Mutating a minibinder against a histidine-containing phosphotransfer protein

The target is a histidine-containing phosphotransfer protein from rosids.

Target sequence: MALAALKTELKNFVQSMFEEGVLDSQFSQIQALQDSSNPNFVDEVITSFCSDAERIITELNRYLGYQNVDFSKLDSYVHQLKGSSSSIGAHRLKLACVNLRQASDDRNKEGCVRALNLITREYCLLRSKFQIVIQLERSIIALETNQQ

Starting binder sequence: MEELLATARRYKEELKTANAREVQELIDASIELLRELIKVQTDERFRRELRQMIDVLEVNKQSEFVRIRKIILGRILSRAEKNVEEMIRKANS

Modelled complex:
């Protein structure tokens, strides 16, 4: 009962993320790669993504804070974040990255500030939702291990 | 089929110490491995899985987060290995 309820809760939570557009079908393909032989796969992908995304956002904030903004460097960092958002299926964050790339191409510092604020909001939303996904995944694994 | 299995196992081993350029080369090589597996796989469910793995790798090529690329590729190579092992088992039954 507890295991089935947790699996249903996880399914419904992820479905709400799809319905809000936070995730796209690439995340479903990531989930499909997990099975009993590697039950920590989704956790590993999410954890690695968040660690690297936070590093990149820190660099974006740092470079945008300089008096003379290096737009080429901003574009390089946001390109990395956009690509990795695509690979995990973080649809809204990916779109927020497109906004920053455009502002950087235009050499529009004020536009870059607004776009980075959007990236930060979308990442924080995604991170909070991913933390719930991970908590559910770990609870499910713990119950499955005890039911051996 | 034994050659395809050996290739999957070799790529898994090479991935353990691969740098960023080598990971990119392994992704490209793995896509070709998966295409060869599709040619010999007769079970439509497994063929569909192989196609989905190619789709994942095509998107994964775009990431510059090397750790995520290695995690995803390593998992796909393990799934490909199992796919080939099942084909060999059925051919021998």
């Amino acid at each position: 009962m507890a295991l089935a309820a947790l699996k249903t809760e996880l399914k419904n939570f992820v479905q709400s993320m799809f319905e809000e557009g936070v995730l796209d079908s690439q995340f479903s393909q990531i989930q499909a790669l997990q099975d009993s032989s590697n039950p920590n796969f989704v956790d590993e992908v999410i954890t690695s993504f968040c660690s690297d995304a936070e590093r990149i956002i820190t660099e974006l904030n740092r470079y945008l804070g300089y008096q003379n903004v290096d737009f080429s460097k901003l574009d390089s960092y946001v390109h990395q974040l956009k690509g990795s958002s695509s690979s995990i299926g973080a649809h809204r964050l990916k779109l927020a990255c497109v906004n920053l790339r455009q502002a950087s191409d235009d050499r529009n510092k004020e536009g870059c500030v607004r776009a980075l604020n959007l990236i930060t909001r979308e990442y924080c939303l995604l991170r909070s939702k991913f933390q719930i996904v991970i908590q559910l995944e770990r609870s499910i694994i713990a119950l499955e291990t005890n039911q051996q | 089929m034994e050659e395809l299995l050996a290739t999957a196992r070799r790529y898994k081993e090479e991935l353990k110490t691969a740098n960023a350029r080598e990971v990119q080369e392994l992704i490209d090589a793995s896509i070709e491995l998966l295409r060869e597996l599709i040619k010999v796989q007769t079970d439509e469910r497994f063929r569909r899985e192989l196609r989905q793995m190619i789709d994942v790798l095509e998107v994964n090529k775009q990431s510059e987060f090397v750790r995520i690329r290695k995690i995803i590729l390593g998992r796909i190579l393990s799934r490909a290995e199992k796919n080939v092992e099942e084909m060999i088992r059925k051919a021998n039954s």

All structures and effects on binding described here are computed predictions, not measurements.

1. The starting design is the running best, and the first mutation is I71M. Ile71, in the binder's fourth helix, rests against the target's Phe41 and Glu44. When binding is assessed, the variant is predicted to bind less strongly than the running best. Met71 keeps the contact with Glu44 and reaches target Val45, but leaves Phe41, while binder Arg79 loses a hydrogen bond to the backbone of target Leu33. A branched side chain may fit beside the aromatic ring better than flexible methionine does. Ile71 stays.

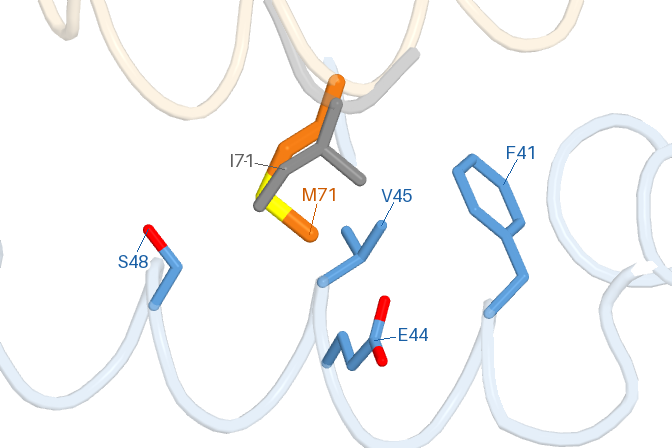
I71M, with the old side chain in gray, the new one in orange, and target Phe41, Glu44, Val45 and Ser48 in blue. Each close-up shows one of several predicted models, with close polar atoms joined by dashes; the text counts only contacts that most of the models share.

2. V59H alters a valine in the binder's third helix that touches target Gln26 and Ser86. With V59H in place, the binder is expected to match the running best. His59 still meets Gln26 and hydrogen-bonds to the backbone and side chain of Ser86. Elsewhere, binder Ile68 trades target Phe49 for Ser87, and binder Phe65 loses target Gln80. The new hydrogen bonds may only offset the disturbed packing, and Val59 is retained.

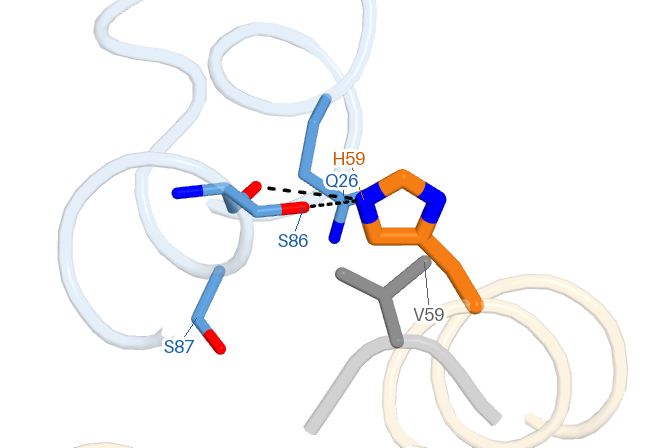
V59H beside target Gln26, Ser86 and Ser87.

3. I76L replaces a fourth-helix isoleucine that lies against target Leu33. With this mutation, modelled binding is weaker than for the running best. Leu76 touches the same residue, so the contacts do not explain the loss. Ile76 is kept.

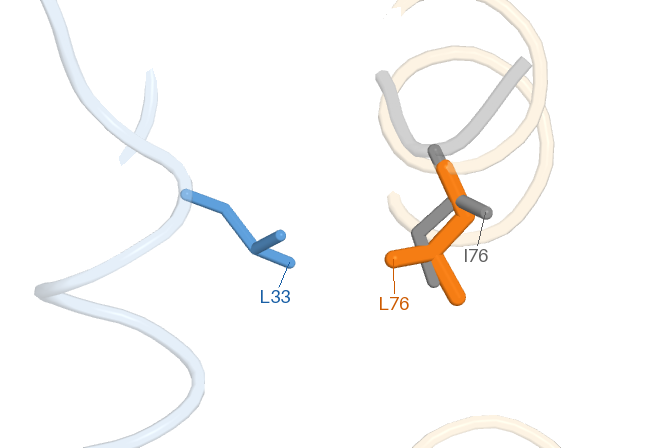
I76L next to target Leu33.

4. R75I also falls in the fourth helix. Binder Arg75 lies against target Leu33, Asn38 and Phe41, forms a salt bridge with Asp35, and hydrogen-bonds to Ser37 and the Leu33 backbone. All told, the variant is predicted to bind the target no differently. Ile75 preserves the packing without the polar bonds. Binder Lys82 now pairs with Asp35 and binder Ile72 reaches Phe41, though binder Arg79 loses its bond to the backbone of target Ala32. The neighbors' gains plausibly make up for the losses. The mutation is not carried forward.

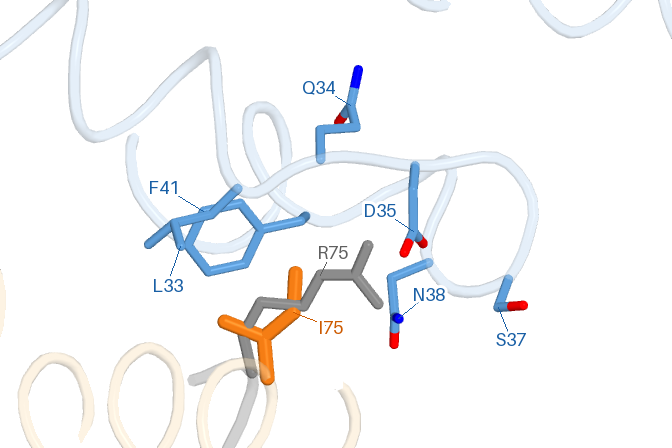
R75I among target Leu33, Gln34, Asp35, Ser37, Asn38 and Phe41.

5. R67I replaces an arginine early in the fourth helix that hydrogen-bonds to target Ser51 and forms a salt bridge with Asp52. The mutation is computed to be unfavorable for binding. Ile67 only grazes target Ser48, although the salt bridge between binder Lys82 and target Asp35 appears again. Losing arginine's polar bonds is a likely cost, and isoleucine's branched shape may also suit this site poorly. Arg67 remains.

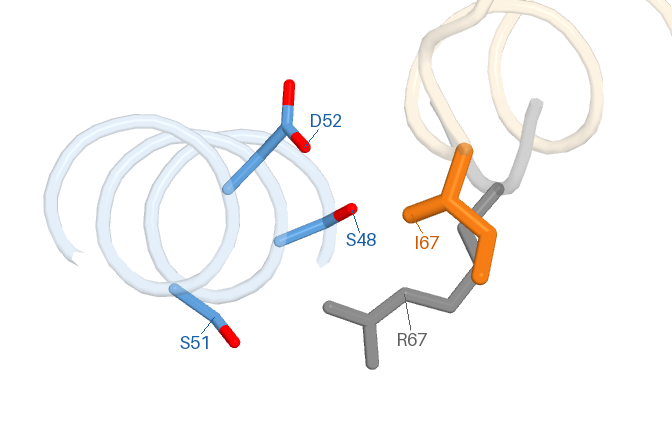
R67I with target Ser48, Ser51 and Asp52.

6. R75Q returns to binder Arg75, which contacts target Leu33 and Phe41 and the loop residues Asp35, Ser37 and Asn38. In the prediction, the binder with R75Q appears to outbind the running best. Gln75 retains the packing against Leu33 and Phe41 and the bond to the Leu33 backbone, and it hydrogen-bonds to Asp35 and Asn38. Binder Ile72 gains Phe41 and binder Lys82 gains Asp35, but both did so with R75I too, without a net benefit. The likelier advantage is glutamine's amide, which can both donate and accept hydrogen bonds at the target's loop. This variant becomes the running best.

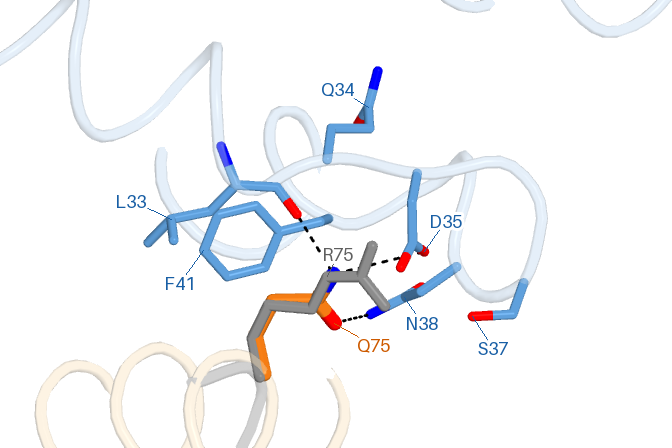
R75Q among target Leu33, Gln34, Asp35, Ser37, Asn38 and Phe41.

7. F46K, made on the design carrying R75Q, changes a third-helix phenylalanine that has no lasting contact with the target. On assessment, the variant is expected to bind as strongly as the running best. Lys46 has no stable target partner either, which probably explains why so different a side chain matters so little. Phe46 stays.

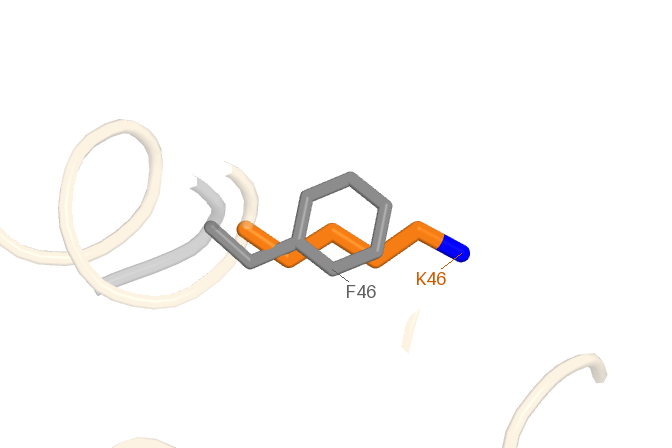
F46K, with no target residue near enough to be drawn.

8. F65Y adds a hydroxyl to a ring in the loop between the binder's third and fourth helices. Phe65 nestles among target Phe49, Asp52, Ala53, Ile56, Gln80 and Ser84. With F65Y in place, the binder matches the running best in predicted binding. Tyr65 keeps only Gln80, and binder Val59, Glu64 and Arg67 also lose contacts. In exchange, binder Ser63 meets target Gly83, binder Ile68 meets target Ser87, and binder Arg79 pairs with target Asp35. The interface seems to rearrange around the more polar ring at no net cost. Phe65 is retained.

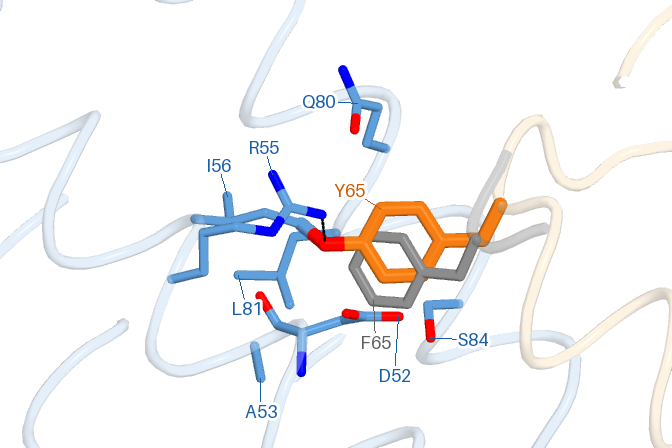
F65Y with target Asp52, Ala53, Arg55, Ile56, Gln80, Leu81 and Ser84.

9. I72V shortens a fourth-helix side chain that sits against target Ile30 and Phe41. Computed binding with I72V is about the same as for the running best. Val72 makes only glancing contact with target Ile30, Leu33, Phe41 and Val45, suggesting that close packing here is not essential. The running best keeps Ile72.

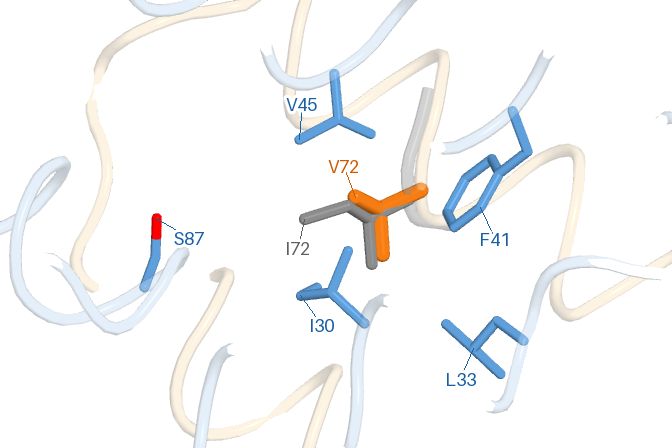
I72V facing target Ile30, Leu33, Phe41, Val45 and Ser87.

10. R67M replaces binder Arg67, which in the current design hydrogen-bonds to target Ser48 and Ser51. Overall, the variant is modelled as binding no differently. Met67 merely brushes Ser48, much as isoleucine did in step 5. The outcomes may differ because arginine no longer has a salt bridge with target Asp52 to lose, or because unbranched methionine is easier to accommodate. The mutation is set aside.

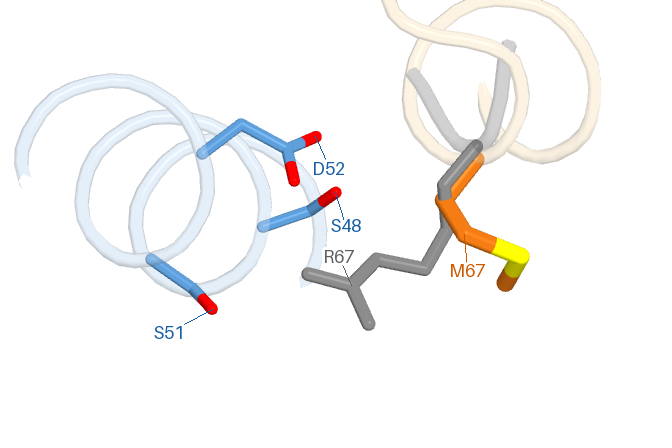
R67M near target Ser48, Ser51 and Asp52.

11. I68L moves the branch point of a fourth-helix side chain that touches target Ser48 and Phe49. The mutation is predicted to be favorable for binding. Leu68 settles against target Val45, Phe49 and Ile88, and its backbone hydrogen-bonds to Ser48. Binder Gln62 also gains target Gly83, while binder Arg67 lets go of target Ser51 and binder Ile72 of target Phe41. Leucine branches farther from the backbone, which probably lets it fill this hydrophobic patch more fully. I68L joins R75Q in the running best.

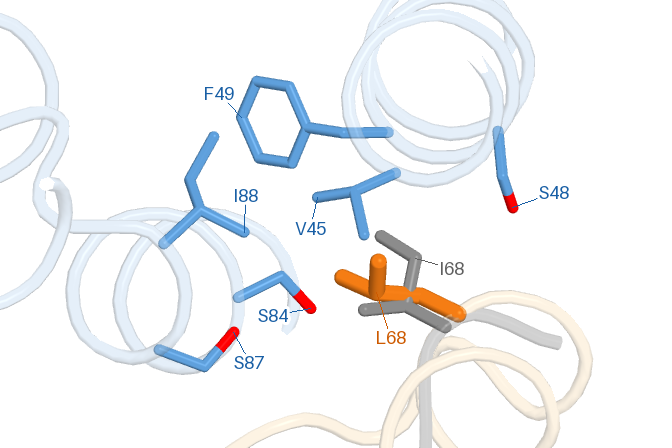
I68L among target Val45, Ser48, Phe49, Ser84, Ser87 and Ile88.

12. N60D puts a negative charge in the third helix, where binder Asn60 only skims target Ser87. With N60D in place, the modelled binder appears to match the running best. Asp60 is just as loosely engaged with Ser87, so the charge seems to find no useful partner. Asn60 stays.

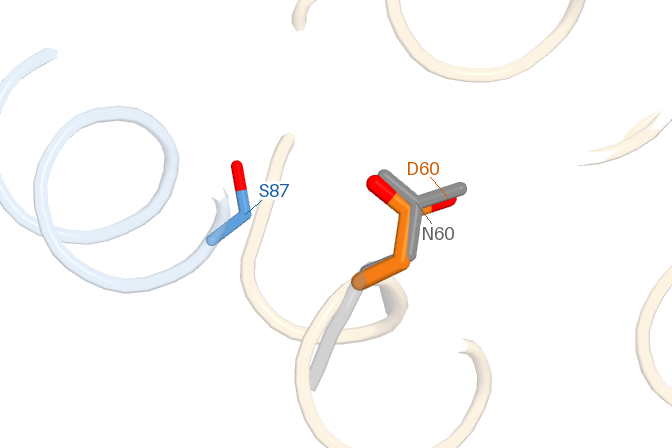
N60D beside target Ser87.

13. R67M is now made on the design containing Leu68, where binder Arg67 has only faint contact with target Ser48 and Ser51. The variant is predicted to bind as strongly as the running best. Met67 again just grazes Ser48. With arginine's polar bonds already gone, there is presumably little to lose, and the mutation is not adopted.

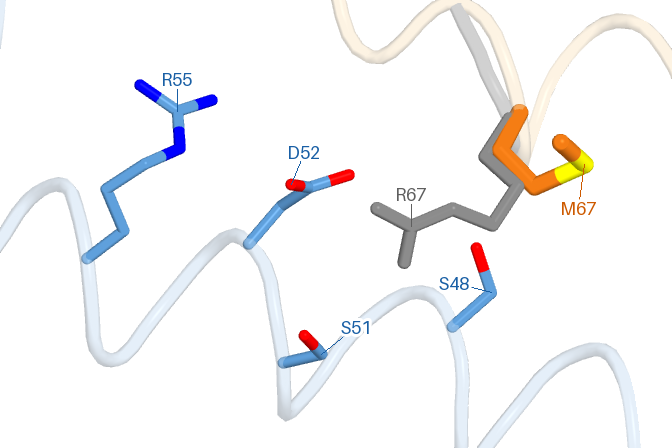
R67M with target Ser48, Ser51, Asp52 and Arg55.

14. R67K keeps the positive charge of binder Arg67, which lightly touches target Ser48 and Ser51. With R67K in place, the binder is expected to perform on a par with the running best. Lys67 only brushes Ser48 and forms no salt bridge with target Asp52, so charge alone seems insufficient to restore that pairing. Arg67 is kept.

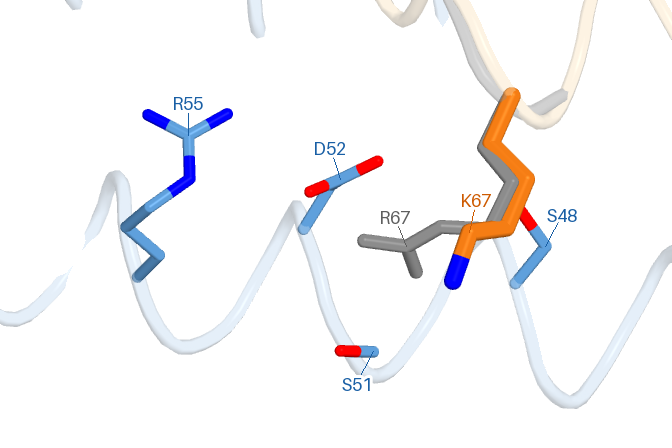
R67K with target Ser48, Ser51, Asp52 and Arg55.

15. E64H changes a glutamate in the binder's loop that leans on target Gln80. With this mutation, predicted binding is about the same as for the running best. His64 maintains that contact and adds a hydrogen bond from its backbone to target Ser84, apparently worth little overall. Either side chain seems able to supply the packing, and Glu64 remains.

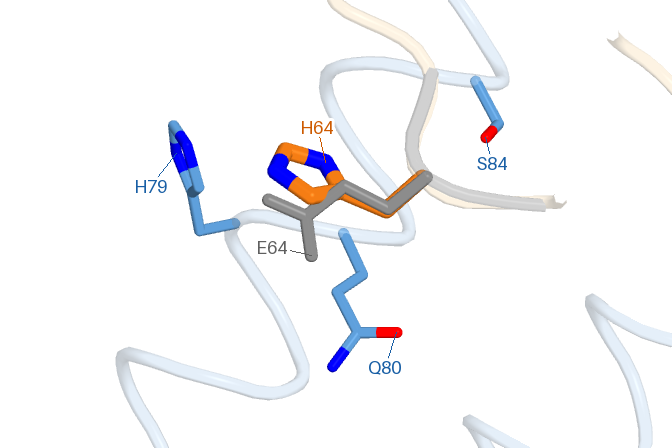
E64H near target His79, Gln80 and Ser84.

16. R67E reverses the charge of binder Arg67, still in marginal contact with target Ser48 and Ser51. All told, the variant is computed to bind no differently. Glu67 scarcely reaches Ser48. Tolerance of positive, neutral and negative side chains suggests that this position is peripheral in the current design. The running best is unchanged.

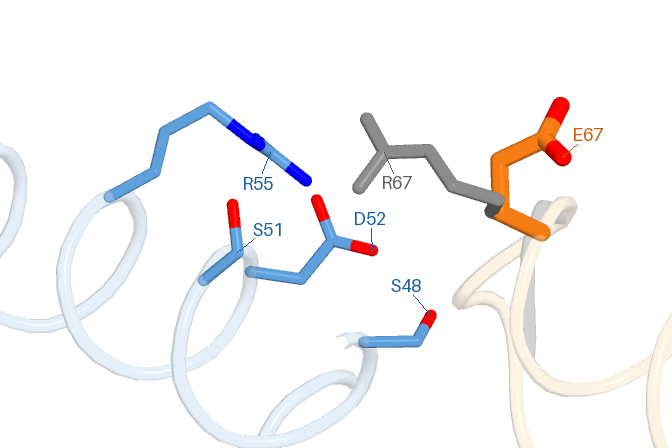
R67E with target Ser48, Ser51, Asp52 and Arg55.

17. F65N puts a small amide in place of binder Phe65, whose ring is surrounded by target Phe49, Asp52, Ala53, Ile56, Gln80, Leu81 and Ser84. The mutation is predicted to be neutral for binding. Asn65 touches Asp52 and hydrogen-bonds to the backbone of target Ser48. Binder Asn60 and Gln62 gain hydrogen bonds to target Ser87 and Ser86, respectively, while binder Val59 shifts from Ser87 to Ser86 and binder Leu68 loses Phe49. As with tyrosine, new contacts elsewhere may balance the lost packing. Phe65 stays.

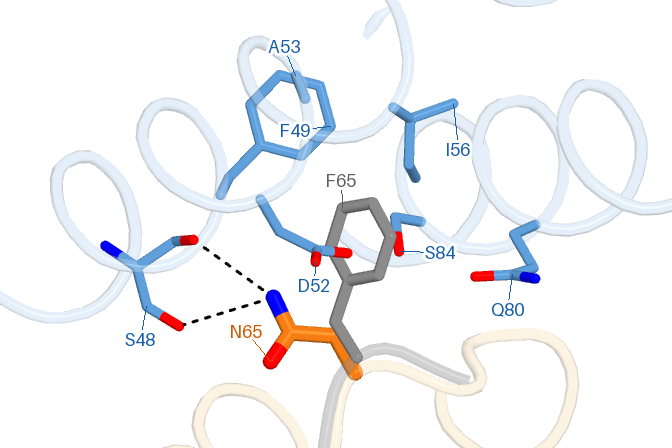
F65N among target Ser48, Phe49, Asp52, Ala53, Ile56, Gln80 and Ser84.

The best design overall carries R75Q and I68L, and it is predicted to bind far better than the starting design.

Its sequence is: MEELLATARRYKEELKTANAREVQELIDASIELLRELIKVQTDERFRRELRQMIDVLEVNKQSEFVRLRKIILGQILSRAEKNVEEMIRKANS

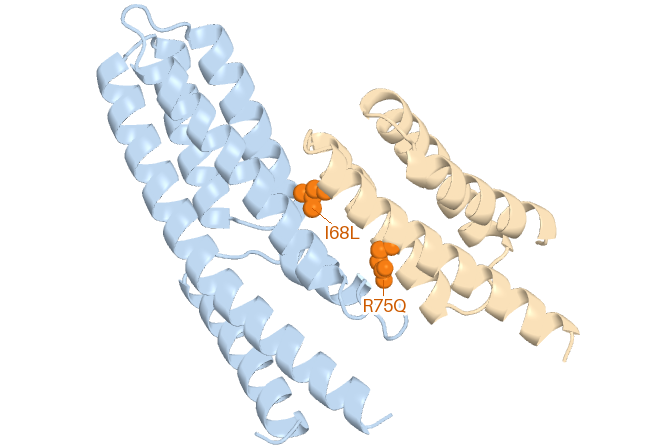
The whole final complex, with the target in pale blue, the binder in pale orange, and the side chains changed by I68L and R75Q as orange spheres.

Against this target, the predictions favor a binder whose fourth helix combines well-shaped hydrophobic side chains with polar groups facing the target's loop. Leucine is preferred at binder position 68, against target Val45, Phe49 and Ile88. Glutamine is preferred to arginine or isoleucine at position 75, where it lies against target Leu33 and Phe41 and hydrogen-bonds to Asn38 and the Leu33 backbone. Binder Arg79 and Lys82 add polar bonds to the target between Ala32 and Ser37, though neither was varied.

The predictions also favor keeping isoleucine at binder positions 71 and 76, and avoiding methionine at the former and leucine at the latter, conservative as those swaps look. Isoleucine at position 67 is disfavored where it replaces an arginine paired with target Asp52, whereas methionine, lysine and glutamate are tolerated in designs without that pairing. The mutations tried at binder positions 46, 59, 60, 64, 65 and 72 leave predicted binding about the same, even at the extensively packed Phe65. What this target appears to reward most is the right hydrophobic shape at positions 68, 71 and 76, together with an amide at position 75.